The binder, an antibody Fv, covers a surface of strands and adjoining loops on a DUF5776 domain-containing protein from an unclassified Bacillus. Aromatic and aliphatic side chains lie there among charged ones. Structures and binding outcomes here all come from computation, not measurement.

Target: MPGSWINPQNNTSAKTPSTFLIRVKATELWYYNNSDWNAREGTAKKGDVFTVVDTLTVNGSKMYELKSGAYITANPKYVEIV

Starting design: VH: EVKLVESGGGLVAPGGSLKLSCAASGFTVSKFLMSWVRQTPEKRLEWVAYIYSSRGSTYYPDTVKGRFTISRDNAKNTLYLQMSSLKSEDTAIYYCIRSTLSSSYWGQGTTLTVSS VL: DVLMTQTPLSLPVSLGDQASISCRSSQTLLYENYNPDLEWYLQKPGQSPKLLIYRVSNRASGVPDRFSGSGSGTDFTLKISRVEAEDLGVYYCFQSYYDPDTFGGGTKLEIK

Here is the predicted structure of the unmutated complex.
């Protein structure tokens, strides 16, 4: 499964996949409606918290896949794990 | 224009199988979170399957786990729900959905009736 | 599973009235001061559900500003400041903070 912290994508009904929370550090930060850096949907604000279900590499940069079906940068300059 | 068209519903006996299809246009199915939600005759809404974009990871509630399988065919830009071991409580309208944080596109639904 | 309890089950109104619909979760949806993944949907007669509100209080595109959402913890509210005929139908709340994702049982907004 996702990222360096996560257990594998072994999704059984008895085991919850490793998910985690992130908080937006930037005053304003793009989120995307799919796993594509050109697919901007809107902006998140400083303090917003999201649930991450996977970490992807998209064109050489890490992107968090959110439980909601949105996508956001994994860059620790702009988001932090809570 | 985003468009989702479900098909494949019908009347099935208990224990039977049926495969629903959702033809998508105006977007690439494999790029988005796709899901199935059903609406029972009592008008309750229940999530039944997700398939996530990149790795195609799938998730199901315990009520359908092991009986239902969500999948996609990227060449046909089509989402599927394979259902087996059907029970009367699976009777519902099944909606195909594309979801993001701030938007949700629903098809018009296809009806499954499970009856002896 | 997180139970989402909506009240009332049926809400008769006159056009132009303010309406208020409650959704209560069986568990706190957020343990700090952040808007959880709590949504409101409207299903008009003969239609599929449409998203009205996401993350407690944000209106989806095209949703009139007479709709507002609020709440935190376990208690969430959808308000309609001036009910119009196009607002009639069944309202559902939805949480996706805890697995499995769950809907409320619905509140029917109707003329009386």
């Amino acid at each position: 499964m996702p990222g360096s912290w996560i257990n594998p994508q072994n999704n059984t009904s008895a085991k919850t996949p490793s998910t985690f929370l992130i908080r937006v550090k930037a005053t304003e930060l793009w989120y995307y409606n799919n796993s594509d850096w050109n697919a901007r949907e809107g902006t998140a604000k400083k303090g917003d918290v999201f649930t991450v279900v996977d970490t992807l590499t998209v064109n050489g940069s890490k992107m968090y896949e959110l439980k909601s079906g949105a996508y956001i940068t994994a860059n620790p300059k702009y988001v932090e794990i809570v | 224009e985003v468009k989702l068209v479900e098909s494949g519903g019908g009347l099935v006996a208990p224990g039977g199988s049926l495969k629903l299809s959702c033809a998508a246009s105006g977007f690439t199915v494999s790029k988005f979170l796709m899901s199935w939600v059903r609406q029972t005759p009592e008008k309750r809404l229940e999530w039944v399957a997700y398939i996530y974009s990149s790795r195609g990871s799938t998730y199901y509630p315990d009520t359908v786990k092991g009986r239902f399988t969500i999948s996609r065919d990227n060449a046909k830009n089509t989402l599927y729900l394979q259902m087996s071991s059907l029970k009367s409580e699976d009777t519902a309208i099944y909606y195909c959905i594309r979801s993001t944080l701030s938007s949700s596109y629903w098809g018009q639904g296809t009806t499954l009736t499970v009856s002896s | 599973d997180v139970l989402m309890t909506q009240t009332p089950l049926s809400l008769p109104v006159s056009l132009g009235d303010q309406a208020s619909i409650s959704c209560r979760s069986s568990q706190t949806l957020l343990y700090e001061n952040y808007n959880p993944d709590l949504e409101w949907y409207l299903q008009k007669p003969g239609q599929s559900p449409k998203l009205l509100i996401y993350r407690v209080s944000n209106r989806a595109s095209g949703v009139p500003d007479r709709f507002s959402g609020s709440g935190s913890g376990t208690d969430f509210t959808l308000k309609i400041s001036r009910v119009e005929a196009e607002d009639l139908g069944v309202y559902y709340c939805f949480q996706s903070y805890y697995d499995p994702d769950t809907f409320g049982g619905g509140t029917k907004l109707e003329i009386k």

Numbering runs sequentially along each chain. Each variant is built on the baseline, the best design so far, and compared with it.

## Variant 1

Phenylalanine goes in place of heavy-chain Tyr52, which packs against target Val53, Glu65 and Lys67 and hydrogen-bonds to the Lys67 backbone. Predicted affinity is lower. The binder shifts and the ring still packs, but the hydrogen bond disappears with the hydroxyl, probably explaining the loss.

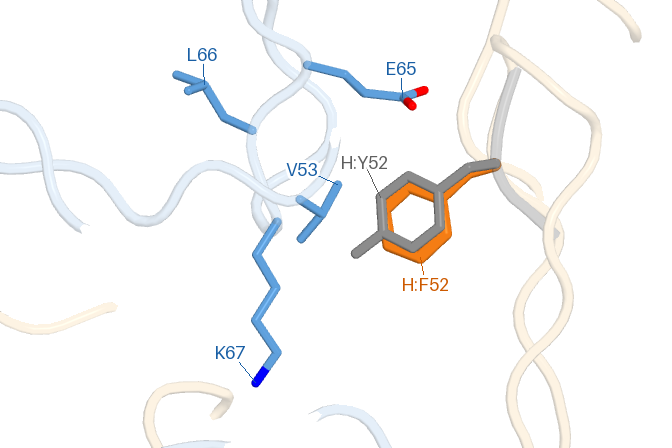
Phenylalanine (orange) in place of heavy-chain Tyr52 (gray), with target Val53, Glu65 and Lys67 (blue). Here and below, any dashes link polar atoms that lie close in one sampled model; the discussion ignores those that don't recur across predictions.

## Variant 2

This variant has tyrosine in place of heavy-chain Ser53, which hydrogen-bonds to target Ser35 and Glu65, and glutamine in place of light-chain Asp101, which pairs with target Lys67. It comes out behind in the prediction. Tyrosine keeps those bonds and adds packing, while glutamine gives up the salt bridge. Either the lost charge or the added bulk could be responsible.

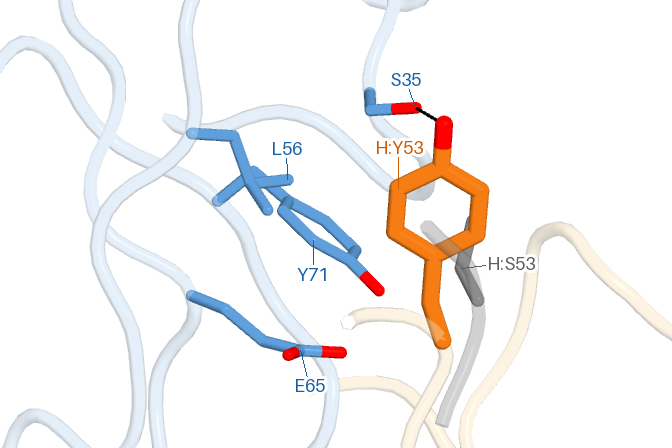
Tyrosine in place of heavy-chain Ser53, with target Ser35, Leu56, Glu65 and Tyr71.

## Variant 3

Heavy-chain Arg55 forms a salt bridge with target Asp54 and bonds to the target's Thr55 backbone. With aspartate in place of this arginine, the design is predicted to bind more weakly. Both interactions vanish, and the neighboring negative charges likely repel.

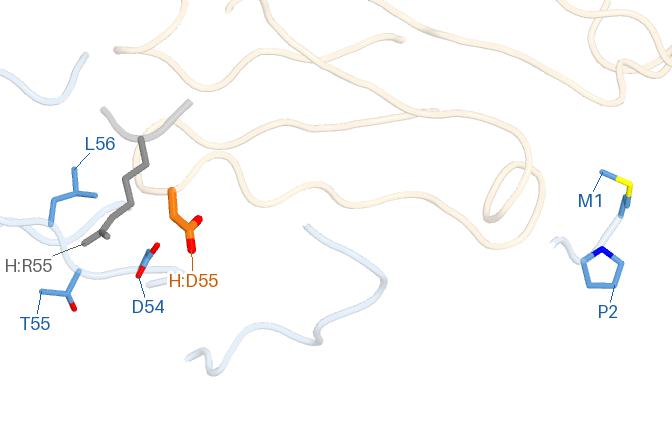
Aspartate in place of heavy-chain Arg55, with target Asp54 and Thr55.

## Variant 4

The light chain takes valine in place of Tyr31, which rests on target Leu21, and phenylalanine in place of Tyr97, which grazes target Leu21 and Thr51. Predicted affinity is essentially unchanged. Neither newcomer holds a steady contact, suggesting that these tyrosines contribute little here.

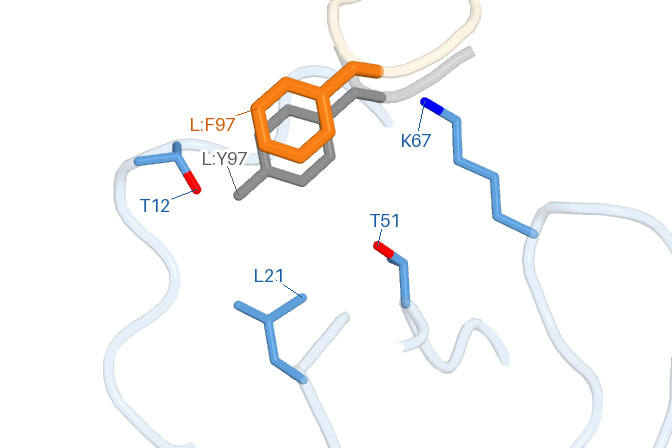
Phenylalanine in place of light-chain Tyr97, with target Leu21 and Thr51.

## Variant 5

Phenylalanine goes in place of heavy-chain Ser57, which has no lasting target contact. The prediction comes out about level. The binder shifts and the ring packs against target Trp5, Asn7 and Pro17, so extra contact need not bring a gain.

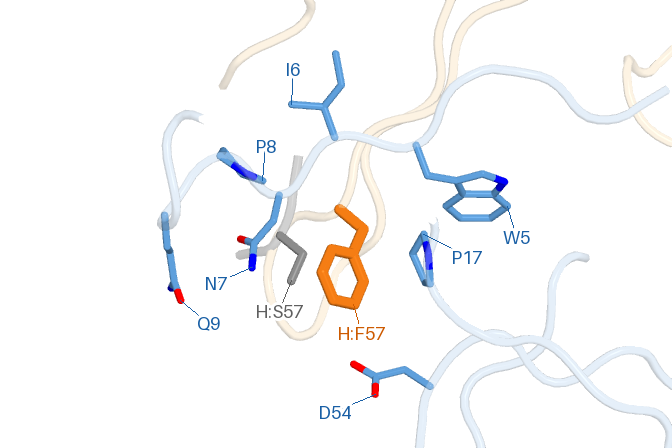
Phenylalanine in place of heavy-chain Ser57, with target Trp5, Asn7 and Pro17.

## Variant 6

Light-chain Ser96, in CDR-L3, hydrogen-bonds through its backbone to target Lys67. With phenylalanine in place of this serine, predicted affinity is higher. The bond survives, and the ring packs against target Lys67 and Ser68, while heavy-chain Leu101 also reaches Ser68. Snugger packing around this target loop plausibly explains the gain. This variant becomes the baseline.

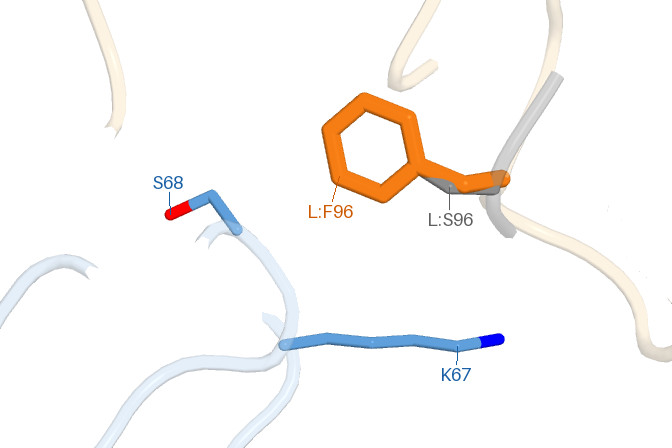
Phenylalanine in place of light-chain Ser96, with target Lys67 and Ser68.

## Variant 7

Lysine goes in place of heavy-chain Leu101, the CDR-H3 residue lying against target Tyr31, Phe50 and Ser68. Tryptophan goes in place of light-chain Asn33, which has no steady contact. The variant falls far behind in the prediction. Lysine keeps the aromatic contacts but loses Ser68, and tryptophan only brushes target Gly47. A charge on the aromatic patch may be costly, though neither mutation is isolated.

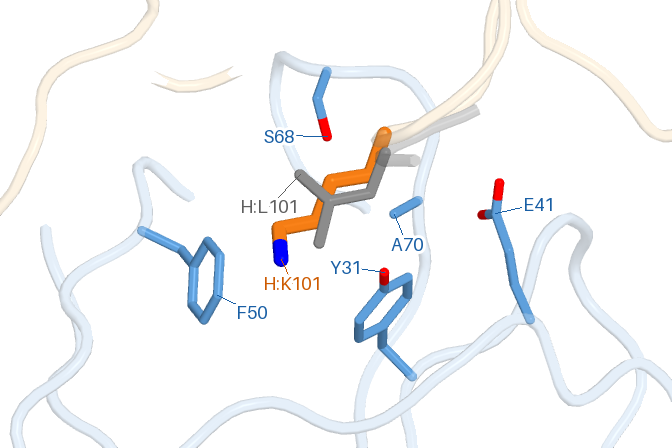
Lysine in place of heavy-chain Leu101, with target Tyr31, Phe50 and Ser68.

## Variant 8

The mutations are glutamine in place of heavy-chain Leu33, which covers target Gly69, and isoleucine in place of light-chain Tyr54, a framework residue skimming target Tyr31. Predicted affinity is much lower. Glutamine still covers Gly69, and isoleucine makes no steady contact. Heavy-chain Tyr52 and light-chain Arg55 lose their bonds to the target backbone, so either mutation may act by disturbing its neighbors.

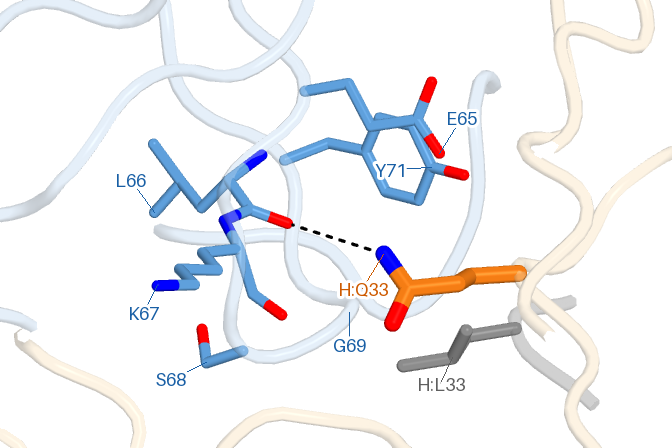
Glutamine in place of heavy-chain Leu33, with target Lys67, Ser68 and Gly69.

## Variant 9

Arginine goes in place of heavy-chain Leu101, which contacts target Tyr31, Phe50 and Ser68. This variant is predicted to bind far more weakly. Arginine keeps the aromatic contacts and gains a salt bridge to target Asp48, but loses Ser68, and light-chain Arg55 leaves target Phe50. As with lysine, stripping water from a charge beside these rings probably costs more than it returns.

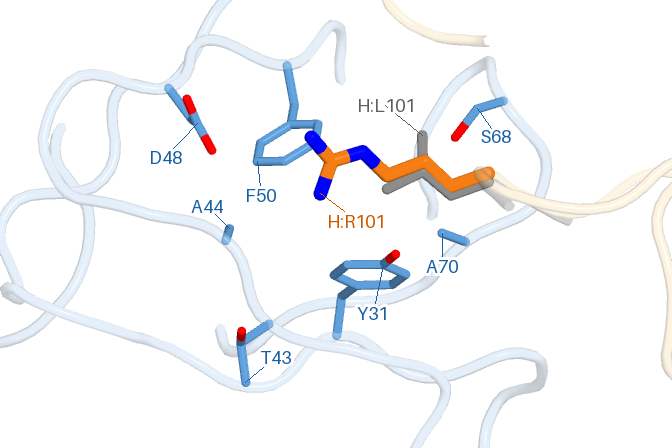
Arginine in place of heavy-chain Leu101, with target Tyr31, Asp48 and Phe50.

## Variant 10

The heavy chain takes proline in place of Tyr52, which lies against target Val53, Glu65 and Lys67, and asparagine in place of Arg55, the partner of target Asp54. Predicted affinity is far lower. Proline packs on target Val53 and Asp54 but cannot bond to the Lys67 backbone, and asparagine loses the salt bridge. Heavy-chain Ser54 also releases target Glu65. The mutations likely unseat CDR-H2, in unknown shares.

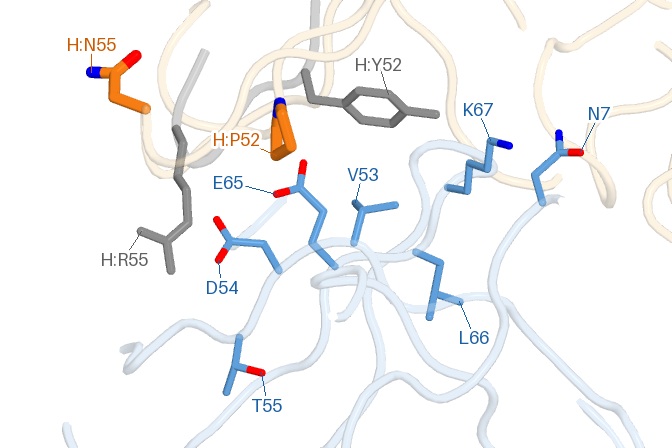
Proline and asparagine in place of heavy-chain Tyr52 and Arg55, with target Val53, Asp54, Glu65 and Lys67.

## Variant 11

Tryptophan goes in place of heavy-chain Ser53, whose backbone bonds to target Glu65, and isoleucine in place of light-chain Tyr34, which packs on target Val49. The pair comes out far behind in the prediction. Isoleucine retains its contact, while tryptophan meets target Ser35 and Leu56 and loses the Glu65 bond as the binder shifts. Bulk at heavy-chain 53 is again a suspect, though never tested alone.

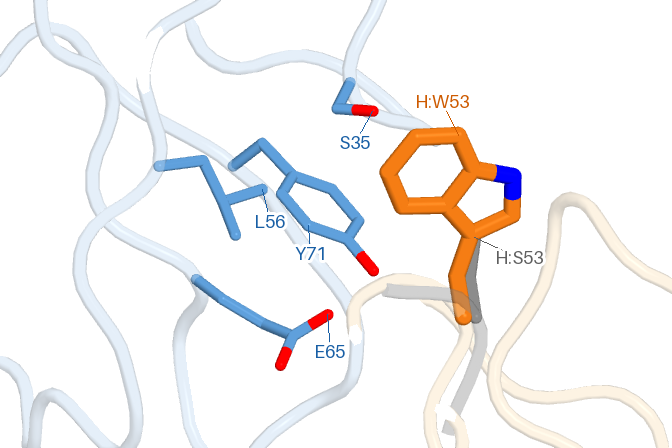
Tryptophan in place of heavy-chain Ser53, with target Ser35, Leu56 and Glu65.

## Variant 12

Light-chain Tyr97 lightly touches target Leu21, Thr51 and Lys67. Methionine in place of this tyrosine leaves predicted affinity about the same. It only grazes Thr51 and Lys67, consistent with a tolerant, peripheral position.

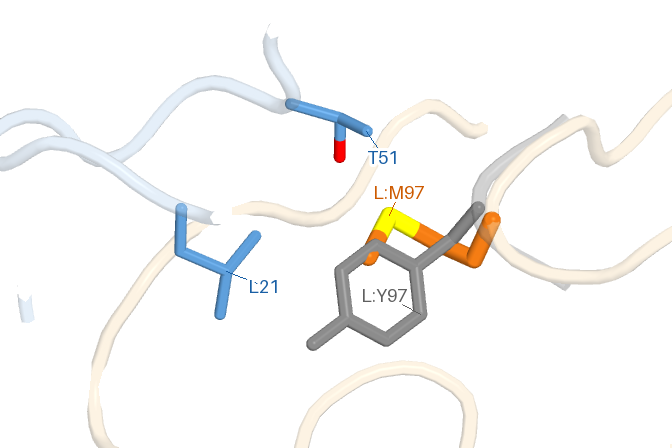
Methionine in place of light-chain Tyr97, with target Leu21 and Thr51.

## Variant 13

Arginine goes in place of light-chain Tyr34, the CDR-L1 residue against target Val49. The prediction hardly moves. Arginine keeps that packing and bonds to the target's Gly47 backbone, but approaches target Arg23, where repulsion may cancel the benefit.

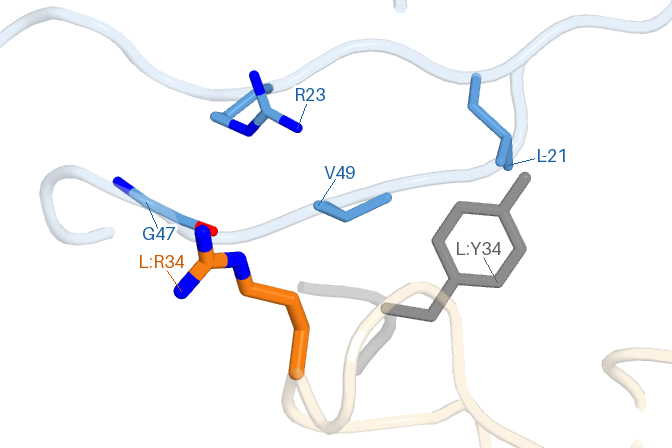
Arginine in place of light-chain Tyr34, with target Arg23, Gly47 and Val49.

## Variant 14

With serine in place of light-chain Tyr34, which packs on target Val49, the design is predicted to bind more tightly. Serine sits against target Asp48 and Val49 and hydrogen-bonds to the Val49 backbone. A small, neutral side chain apparently reaches this strand without a charge penalty. This is the new baseline, retaining light-chain Phe96.

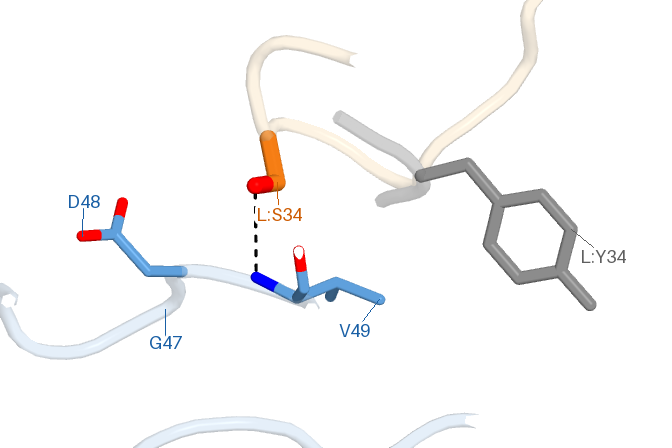
Serine in place of light-chain Tyr34, with target Gly47, Asp48 and Val49, and the old binder overlaid on the new pose.

## Variant 15

Arginine goes in place of heavy-chain Tyr52, which packs on target Val53, Glu65 and Lys67 and bonds to the Lys67 backbone. Tryptophan goes in place of light-chain Tyr97, which skims target Leu21 and Lys67. The variant comes out ahead in the prediction. Arginine preserves the backbone bond that phenylalanine and proline lacked, adds one to target Leu66, and forms a salt bridge with Glu65. Tryptophan makes only glancing contacts, so arginine is the likelier contributor, though it is not isolated. Both mutations are kept.

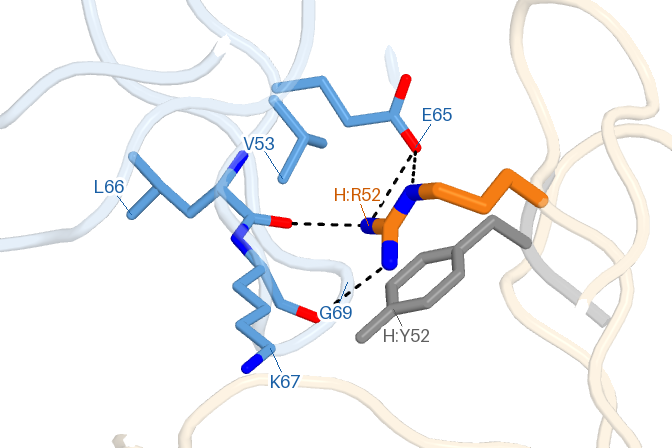
Arginine in place of heavy-chain Tyr52, with target Val53, Glu65, Leu66 and Lys67.

## What this target wants

The best design carries heavy-chain Arg52 and light-chain Ser34, Phe96 and Trp97. Its predicted affinity is far higher than the starting design's, and its interface is modelled with confidence.

Final design: VH: EVKLVESGGGLVAPGGSLKLSCAASGFTVSKFLMSWVRQTPEKRLEWVAYIRSSRGSTYYPDTVKGRFTISRDNAKNTLYLQMSSLKSEDTAIYYCIRSTLSSSYWGQGTTLTVSS VL: DVLMTQTPLSLPVSLGDQASISCRSSQTLLYENSNPDLEWYLQKPGQSPKLLIYRVSNRASGVPDRFSGSGSGTDFTLKISRVEAEDLGVYYCFQFWYDPDTFGGGTKLEIK

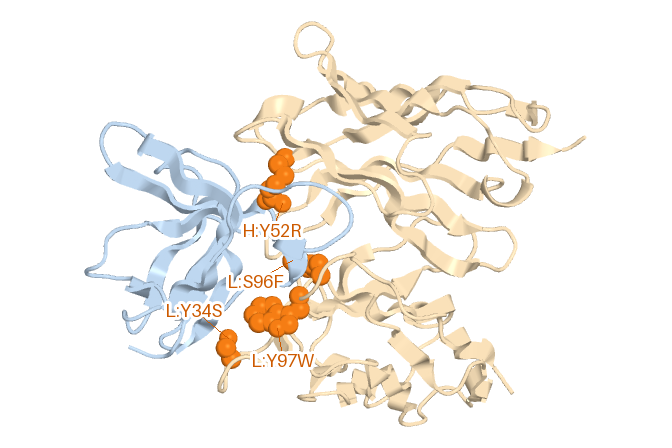
The final complex, with the target pale blue, the binder pale orange and the mutated side chains as orange spheres.

The predictions favor a close grip on the target's Glu65 to Gly69 stretch. That means a side chain at heavy-chain 52 that donates hydrogen bonds to the target backbone, and an aromatic ring at light-chain 96 against target Lys67 and Ser68. They also favor leucine at heavy-chain 101 on target Tyr31 and Phe50, a positive charge at heavy-chain 55 facing target Asp54, and a small hydroxyl side chain at light-chain 34 beside target Val49. Heavy-chain Thr100 and Ser102 hold target Glu41, but remain untested.

The predictions disfavor positive charge at heavy-chain 101, negative charge at heavy-chain 55, and losing the hydrogen bond from heavy-chain 52. On evidence from paired mutations only, they also caution against bulk at heavy-chain 53, neutralizing light-chain Asp101, and replacing heavy-chain Leu33 or light-chain Tyr54.